# Designing a nanobody against a Nocardia DUF397 domain-containing protein

The target, a DUF397 domain-containing protein from Nocardia: MSEAQISGETSWFKSSFSRDAATCVEVRFTRTTVLIRDSKYFHNPANPPAAQPIITIPIESWTRFLDLVLGQDVSAPGLPAVRVHPDGGATLTAENGTALTYTPAEWVAYTSGVRVGEFAAA

The starting nanobody, numbered sequentially along its chain: QVQLQESGGGLVQAGGSLRLSCAASAALTRNTTMGWYRQAPGKERAAAAAANSNGKTEAADSVKGRFTISRDNAKNTVYLQMNSLKPEDTAVYYCAAIRTTRGRTDYWGQGTQVTVSS

The predicted pose of the binder on its target:
């Protein structure tokens, strides 16, 4: 059992409601930040790994970001904007312009995981 | 360490019902989500239904209205009532607890087979 019991850090993980690891929201905790990426970046095998877009959120702001994801009006400086599309997908846009766009299935799976606490920071 | 023990699986005809039970060997309270996760042959394991420690529940769209999760924190037990079963519900059903205190730790049961015959 190899656990990274370094406080607050994880490998990349997804919502358990996602049925396809190749098309999902992925999240990783570090000691000071939370990283968000899109697993479908590698659907094009020419995409270089070092260029994968990653949105970074300070760990102390993560709970407020999750509230924003669930539709509360709690935006703050340093949080990405969350735009839910008419079809139920969403685009996250960081202040530096980095954007991640998710399909309705990816977003629904992510928000289901958020609602049951799978993405809570301790 | 926490052990999870599932029971209640088996063979049932389409339209029938089953109730799964999962008992945890220790109290799982704050920052713990318990649920039922299923894996059909050739598919990734995914949540059927889950409940957090505050009573919030979620179910996959494919089972909403048919499956109901409930959680008895005093007994450290989670239940899945499965009604109107379809052949597509055939899978191994795993109980799991996801704890996010100081990182993320997942505890998994051994799984119980549910087979829905047409």
């Amino acid at each position: 059992m190899s656990e990274a019991q370094i406080s607050g850090e994880t490998s990349w993980f997804k919502s358990s409601f996602s049925r396809d690891a190749a098309t999902c929201v992925e999240v990783r905790f570090t000691r000071t930040t939370v990283l968000i990426r899109d697993s479908k970046y590698f659907h094009n095998p020419a995409n270089p790994p070092a260029a994968q877009p990653i949105i970074t959120i300070p760990i102390e702001s993560w709970t407020r970001f999750l509230d924003l994801v669930l539709g509360q009006d709690v935006s703050a400086p340093g949080l990405p904007a969350v735009r839910v599309h008419p079809d139920g997908g969403a685009t996250l846009t960081a202040e530096n312009g980095t954007a991640l766009t998710y399909t309705p299935a990816e977003w629904v799976a992510y928000t289901s995981g958020v609602r049951v606490g799978e993405f809570a920071a301790a | 360490q926490v052990q999870l023990q599932e029971s209640g699986g088996g063979l049932v005809q389409a339209g029938g019902s089953l109730r799964l039970s999962c008992a945890a060997s220790a109290a799982l309270t704050r920052n713990t989500t318990m649920g039922w996760y299923r894996q059909a042959p050739g598919k990734e394991r995914a949540a059927a239904a889950a409940a957090n420690s505050n009573g919030k529940t979620e179910a996959a769209d494919s089972v909403k209205g048919r499956f109901t999760i409930s959680r008895d924190n005093a007994k450290n037990t989670v239940y899945l009532q499965m009604n109107s079963l379809k052949p597509e519900d055939t899978a191994v059903y795993y109980c799991a607890a996801i704890r996010t205190t100081r990182g993320r730790t997942d505890y998994w049961g051994q799984g119980t087979q549910v087979t829905v015959s047409s």

All structures and binding outcomes here are computational estimates, and none has been measured.

## Mutant 1

The template, our best design so far, is the starting nanobody. Is binding better after changing its asparagine 52 to aspartate, arginine 102 to glycine and glycine 103 to serine?

Prediction: No, it's worse. In CDR2, Asn52 rests against the target's Val116, which aspartate only grazes. In CDR3, Gly102 gives up arginine's hydrogen bond to target Ser7, while Ser103 merely brushes target Ile6. The binder's Ile98 also loses contact with target Glu118.

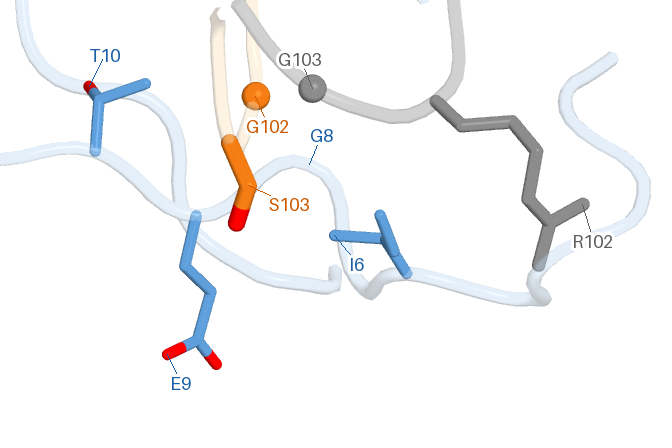
Arginine 102 to glycine and glycine 103 to serine near target Ile6, Gly8, Glu9 and Thr10, with the old binder overlaid on the new pose (old side chains gray, new orange, target blue). The close-ups each come from a single predicted structure, whose polar contacts are dashed; some don't hold up in repeat predictions, and the text doesn't count them.

## Mutant 2

Does changing threonine 101 to glutamate and arginine 102 to aspartate weaken or strengthen the grip?

Prediction: It weakens it greatly, leaving no reliable docking. The binder loses the arginine that bonds to target Ser7 and gains neighboring negative charges in CDR3. These may be unwelcome near the target's acidic Glu9 and Glu118.

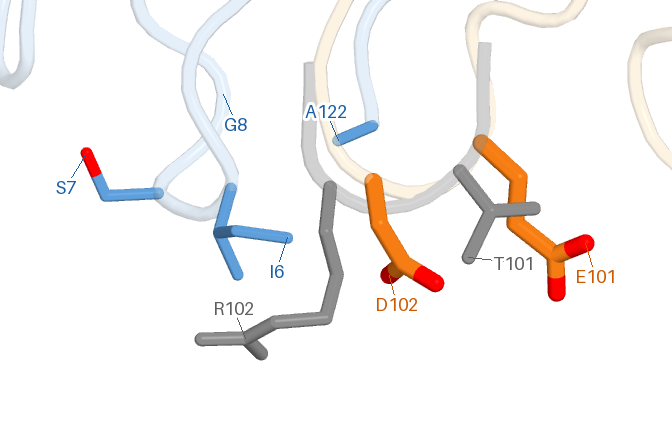
Threonine 101 to glutamate and arginine 102 to aspartate, with target Ile6, Ser7, Gly8 and Ala122.

## Mutant 3

Is asparagine 31 to valine, with threonine 33 to leucine and asparagine 52 to methionine, an upgrade over the template?

Prediction: No, it's a large downgrade, with no settled pose. In CDR1, Asn31 hardly reaches the target, but Thr33 hydrogen-bonds to the backbone of target Val116, which the binder's Asn52 also touches. Longer, nonpolar side chains may crowd this spot.

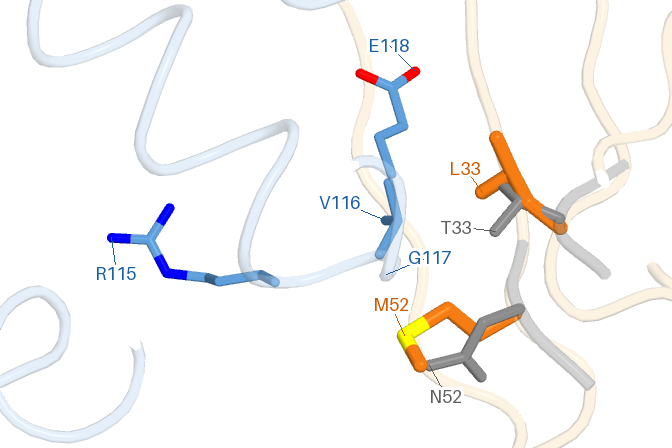
Threonine 33 to leucine and asparagine 52 to methionine, with target Arg115 through Glu118.

## Mutant 4

Is binding better after changing threonine 33 to isoleucine?

Prediction: Better, yes. Isoleucine cannot make threonine's hydrogen bond to target Val116, but it lies along the target's Val116, Gly117 and Glu118, where the helix runs into a loop. It keeps threonine's branching beside the backbone and adds nonpolar surface. That apparently outweighs both the missing bond and a lost contact between binder Ile98 and target Glu118. This mutant becomes the template.

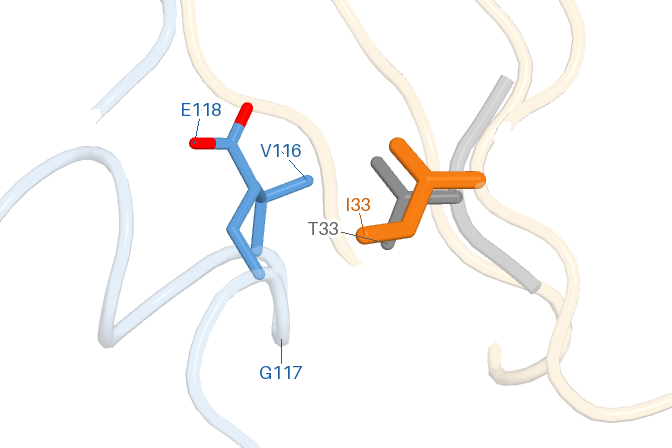
Threonine 33 to isoleucine, with target Val116, Gly117 and Glu118.

## Mutant 5

What happens to the grip with alanine 51 to tyrosine, asparagine 52 to leucine and arginine 102 to isoleucine?

Prediction: It weakens sharply, and the binder cannot be placed with confidence. The template's Ala51 and Asn52 both sit by target Val116, where an aromatic ring may not fit. Its Arg102 now only skims the target, so lost contacts there explain little.

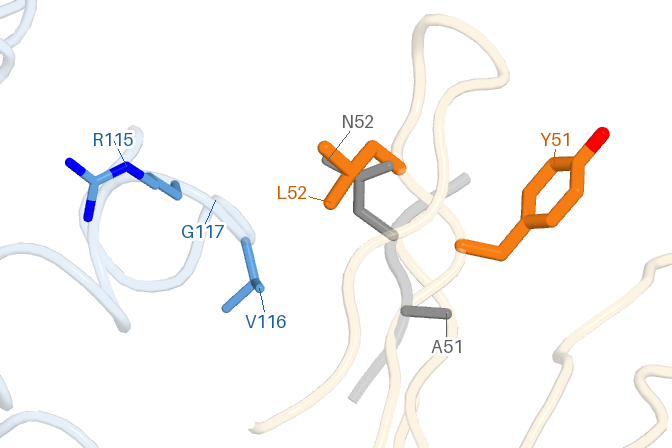
Alanine 51 to tyrosine and asparagine 52 to leucine, with target Arg115, Val116 and Gly117.

## Mutant 6

Do asparagine 52 to lysine, glutamate 58 to aspartate and arginine 102 to valine upgrade the template?

Prediction: No, they downgrade it severely, and the pose becomes uncertain. In CDR2, Glu58 forms a salt bridge with target Arg115 and nestles against target Phe17, Ser112 and Val116. Aspartate keeps the charge but may lack the reach. The binder's Lys52 could also repel that arginine, so the cause stays open.

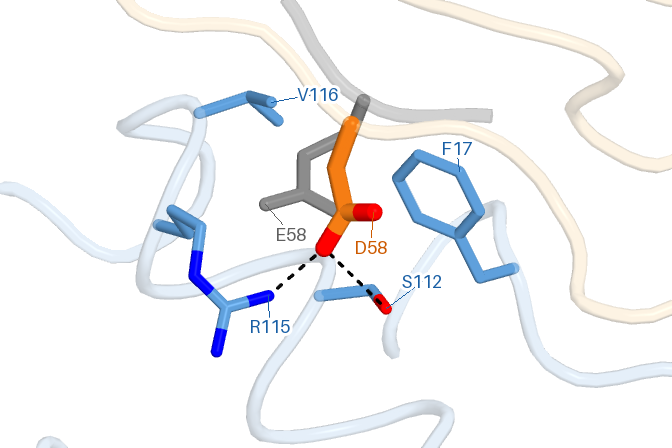
Glutamate 58 to aspartate, with target Phe17, Ser112, Arg115 and Val116.

## Mutant 7

Is binding better after changing glycine 103 to aspartate?

Prediction: Not better; about the same. The binder's Gly103 only brushes the target around Gly8 to Thr10 and at Ala122, and aspartate finds no lasting partner. Little is lost or gained, and the template stays.

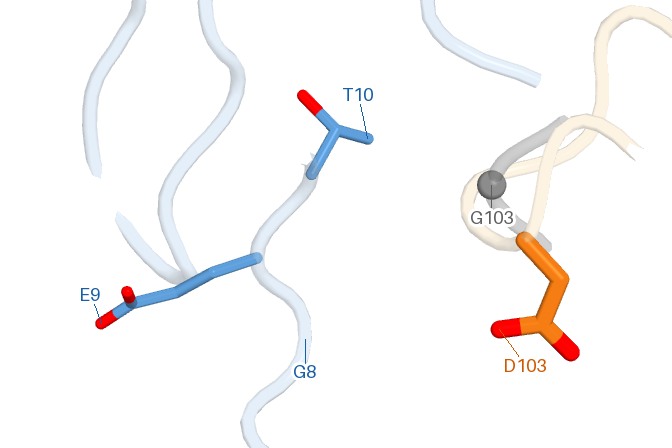
Glycine 103 to aspartate, with target Gly8, Glu9 and Thr10.

## Mutant 8

Does the grip weaken or strengthen with threonine 100 to tyrosine, arginine 102 to phenylalanine and arginine 104 to tryptophan?

Prediction: It weakens greatly, with no dependable binding mode. The template's Thr100 and Arg102 touch the target lightly, while its Arg104 leans on target Phe13 and hydrogen-bonds to the backbone of target Glu118. So many rings may be too bulky for this part of CDR3.

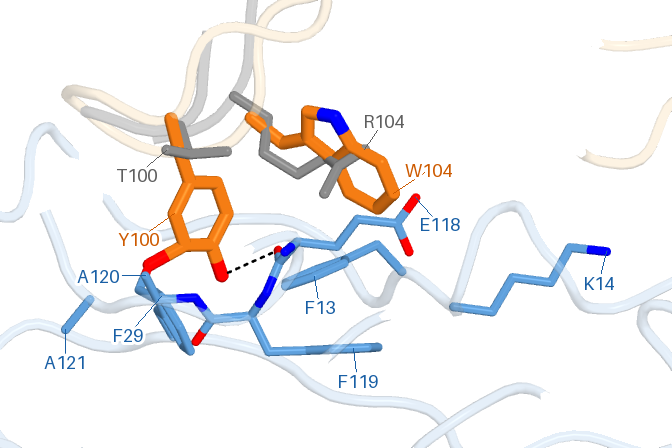
Threonine 100 to tyrosine and arginine 104 to tryptophan, with target Phe13, Phe29 and Glu118 through Ala121.

## Mutant 9

Is arginine 104 to glycine an upgrade?

Prediction: No, it's a sideways move. The contacts with target Phe13 and Glu118 disappear, while the binder's Arg102 settles against target Gly8, perhaps compensating. A side chain can look well engaged and still be dispensable, so losing Arg104 probably does not by itself explain mutant 8. The template stays.

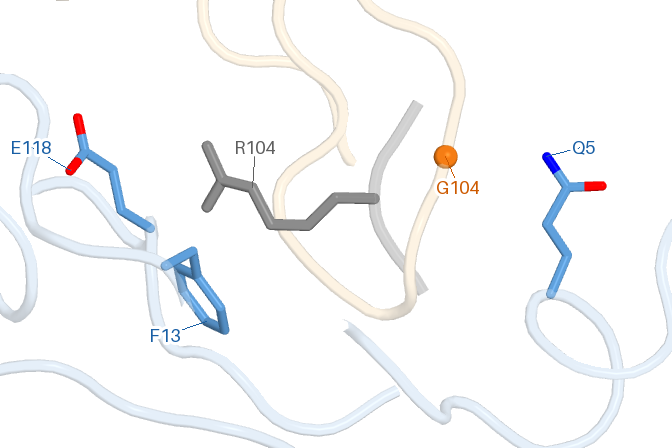
Arginine 104 to glycine, with target Gln5, Phe13 and Glu118.

## Mutant 10

Is binding better after changing threonine 101 to leucine, arginine 102 to tyrosine and arginine 104 to serine?

Prediction: No, it's worse. The binder's Leu101 gains nonpolar contact with target Phe29, Ala120 and Ala121, but its Tyr102 and Ser104 hold nothing steadily, and the pose shifts. A local gain need not improve the whole interface.

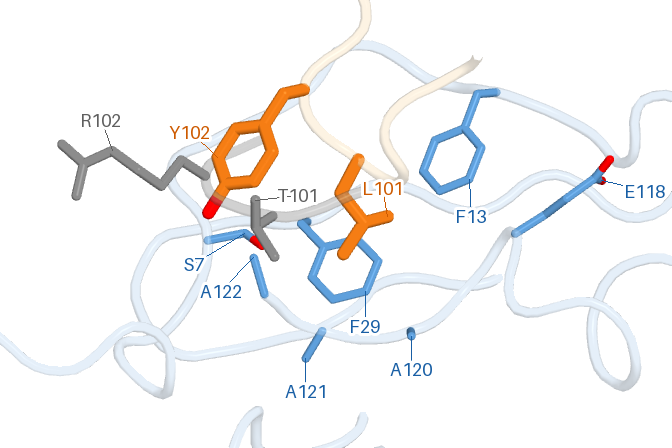
Threonine 101 to leucine and arginine 102 to tyrosine near target Phe29 and Ala120 through Ala122, with the old binder overlaid on the new pose.

## Mutant 11

Do alanine 50 to arginine, asparagine 52 to leucine and lysine 56 to arginine loosen or tighten the grip?

Prediction: They loosen it drastically, and no convincing pose remains. In CDR2, little Ala50 sits by target Phe17 and Val116, probably a poor place for a long, charged side chain. The binder's Arg56, meanwhile, keeps a positive charge where lysine touches target Arg115.

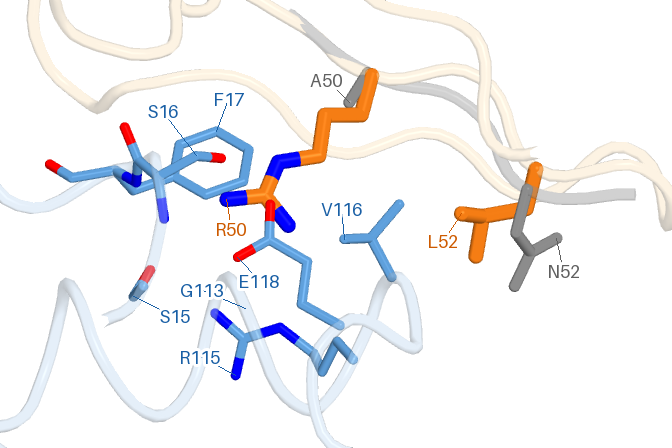
Alanine 50 to arginine and asparagine 52 to leucine near target Phe17, Arg115 and Val116, with the mutant overlaid on the template's pose.

## Mutant 12

Is asparagine 52 to arginine, with threonine 100 to proline, an upgrade?

Prediction: No, it's a downgrade. The binder's Arg52 keeps contact with target Val116, and its Pro100 sits more snugly than threonine on target Gly117 and Glu118. Its Arg104 leaves target Phe13, but mutant 9 tolerates that loss. The contacts do not explain this result.

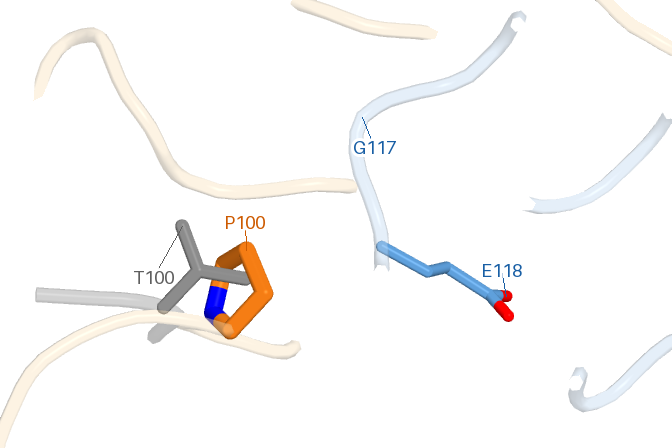
Threonine 100 to proline, with target Gly117 and Glu118.

## Mutant 13

Is binding better after changing lysine 56 to alanine and glutamate 58 to asparagine?

Prediction: No, it's much worse. The binder's Asn58 still touches target Phe17 and Ser112 but loses target Val116 and the salt bridge to Arg115, which Ala56 scarcely reaches. Binder Asn52 also leaves target Val116, and binder Arg38 nears the like-charged target Arg19. The lost salt bridge is a likely cause, though neither replacement is tested alone.

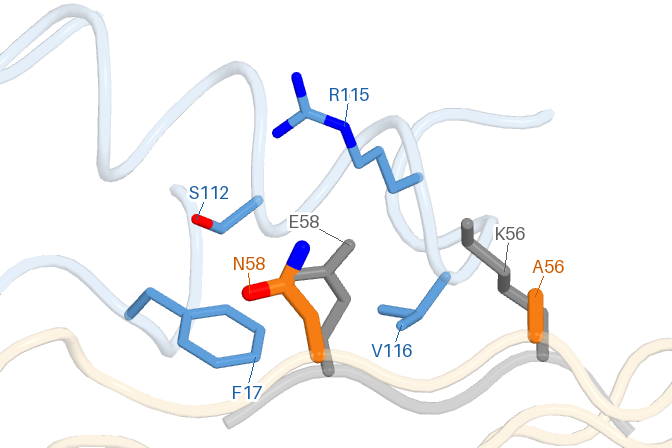
Lysine 56 to alanine and glutamate 58 to asparagine, with target Phe17, Ser112, Arg115 and Val116.

## Mutant 14

Does changing isoleucine 33 to leucine and alanine 50 to glycine weaken or strengthen the grip?

Prediction: It weakens it greatly, and the docking becomes unreliable. Leucine branches farther out and may fit poorly along target Val116 to Glu118, which would agree with mutant 3. But Gly50 also removes a methyl group near target Phe17 and may loosen the binder's backbone.

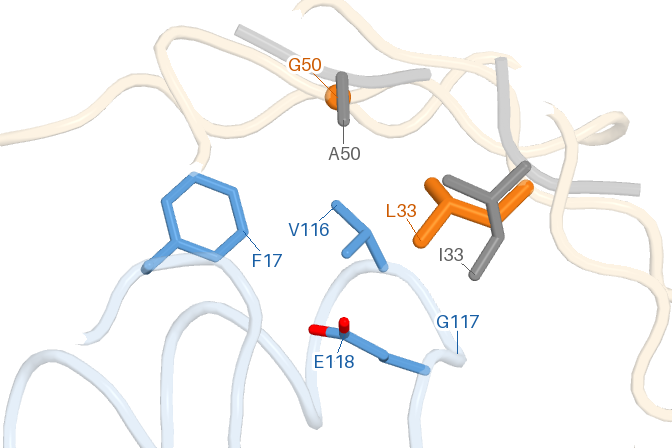
Isoleucine 33 to leucine and alanine 50 to glycine, with target Phe17 and Val116 through Glu118.

## Mutant 15

Would alanine 50 to proline and asparagine 52 to lysine upgrade the template?

Prediction: No, it's a steep downgrade, with no stable placement. Both binder positions face target Val116. Proline may distort the strand entering CDR2, and lysine brings positive charge toward target Arg115.

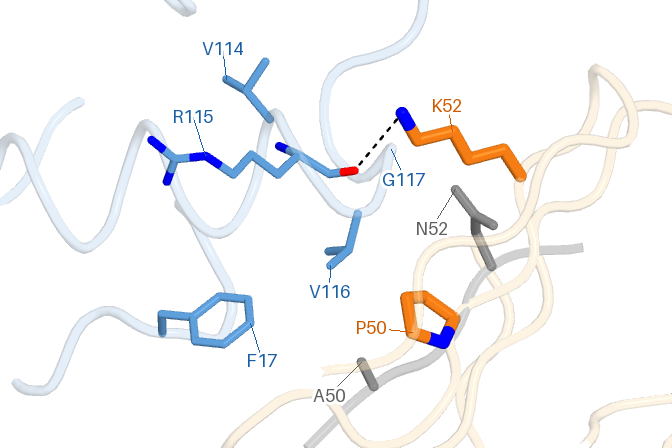
Alanine 50 to proline and asparagine 52 to lysine, with target Phe17, Arg115 and Val116.

## Mutant 16

Is binding better after changing threonine 100 to valine and threonine 101 to glycine?

Prediction: Better, yes. Both threonines only graze the target. Now the binder's Val100 rests on target Glu118, and its Gly101 makes a backbone-to-backbone hydrogen bond with target Ala120. The unchanged binder Arg102 meets target Phe29 and bonds to the backbones of target Arg31 and Ala121, although binder Asn52 slips off target Val116.

Glycine's flexibility may let CDR3 lie along the target's tail, but the replacements come as a pair, and both enter the template.

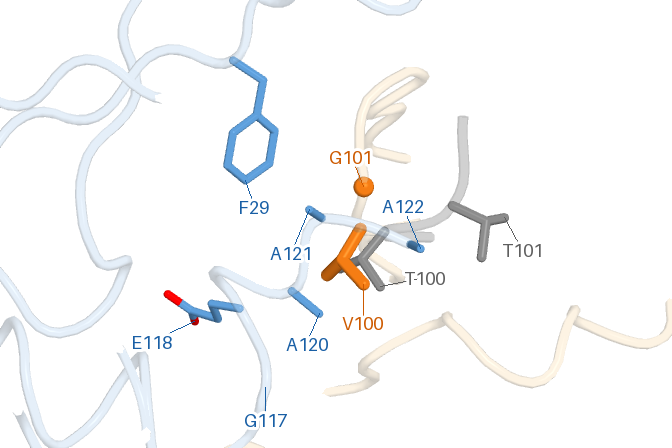
Threonine 100 to valine and threonine 101 to glycine, with target Phe29, Glu118, Ala120 and Ala121.

## Mutant 17

Do asparagine 54 to arginine, glycine 103 to aspartate and aspartate 106 to serine weaken or strengthen the grip?

Prediction: They strengthen it. The binder's Asp103 hydrogen-bonds to the backbone of target Gly8, which glycine only brushes. Positions 54 in CDR2 and 106 in CDR3 have no lasting target contact before or after.

Why does aspartate find a partner here and not in mutant 7? The altered CDR3 may position it better, though the other replacements could contribute indirectly. All three join the template.

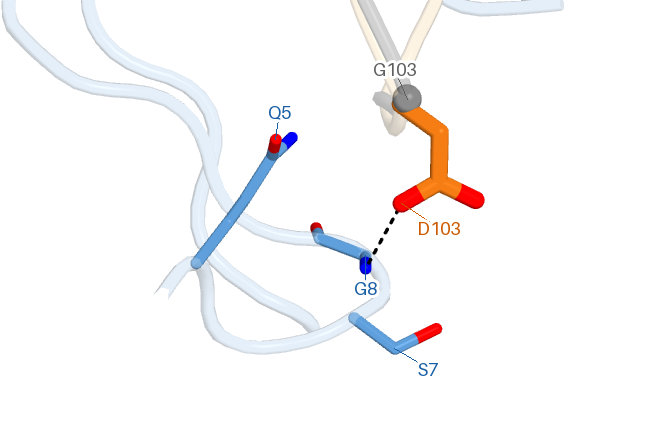
Glycine 103 to aspartate, with target Gln5, Ser7 and Gly8.

## Mutant 18

Is arginine 102 to lysine an upgrade?

Prediction: No, it's a sideways move. Lysine keeps the contacts with target Gly8 and Phe29 and the backbone bond to target Ala121. It loses target Ile59, the packing against Ala121, and the bonds to Glu9 and Arg31. A long, positive side chain seems sufficient here, and the template stays.

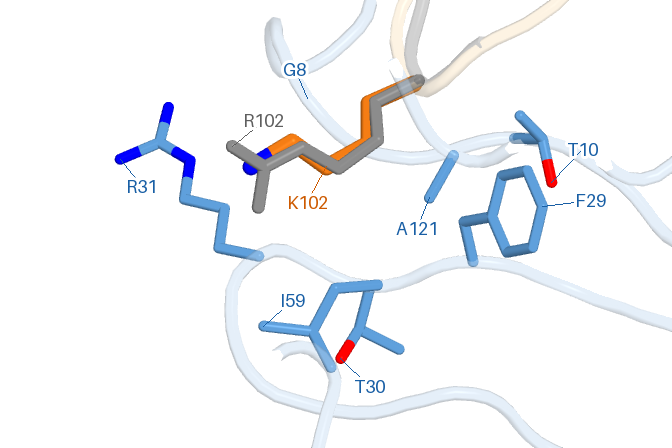
Arginine 102 to lysine, with target Gly8, Phe29, Arg31, Ile59 and Ala121.

## What this target wants

The best design is mutant 17, carrying Ile33, Arg54, Val100, Gly101, Asp103 and Ser106. It has a confidently modelled interface and is predicted to bind far better than the starting nanobody.

Its sequence: QVQLQESGGGLVQAGGSLRLSCAASAALTRNTIMGWYRQAPGKERAAAAAANSRGKTEAADSVKGRFTISRDNAKNTVYLQMNSLKPEDTAVYYCAAIRVGRDRTSYWGQGTQVTVSS

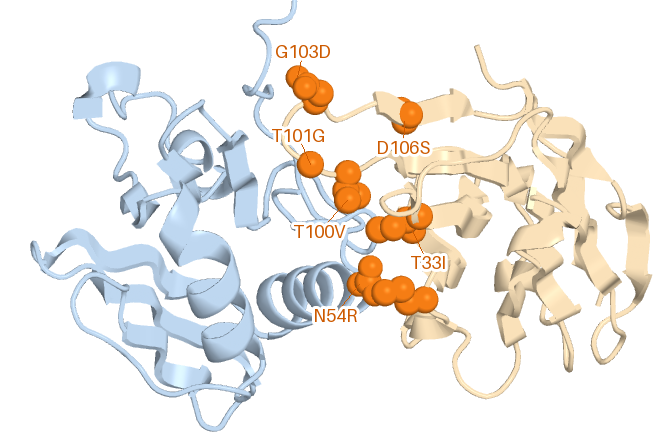
The final complex, with the target pale blue, the binder pale orange and side chains that differ from the start as orange spheres.

Around the target's Arg115 and Val116, the predictions favor a close fit. The binder's Ile33 offers a nonpolar side chain branched beside the backbone, and is the only replacement shown to help alone. Glu58 supplies a negative charge with the reach to meet target Arg115. Small Ala50 sits on target Phe17, and polar Asn52 bonds to the backbone of target Val116. Every mutant altering binder position 50, 52 or 58 fares worse, though always with other replacements present.

In CDR3, the predictions favor compact Val100 and flexible Gly101 along the target's tail, a long, positive side chain at 102 against target Phe29, and, in that setting, Asp103 beside target Gly8. Binder Arg104 appears dispensable where tested.

The framework also carries the interface: binder Tyr37, Glu44, Ala46 and Ala47 cover the target's loop from Ser16 to Ala21. None is varied, so their preferences remain unknown.

The predictions argue against combinations that crowd CDR2, shorten or neutralize the binder's Glu58, put leucine at 33, or load positions 100 to 102 with aromatic or acidic side chains.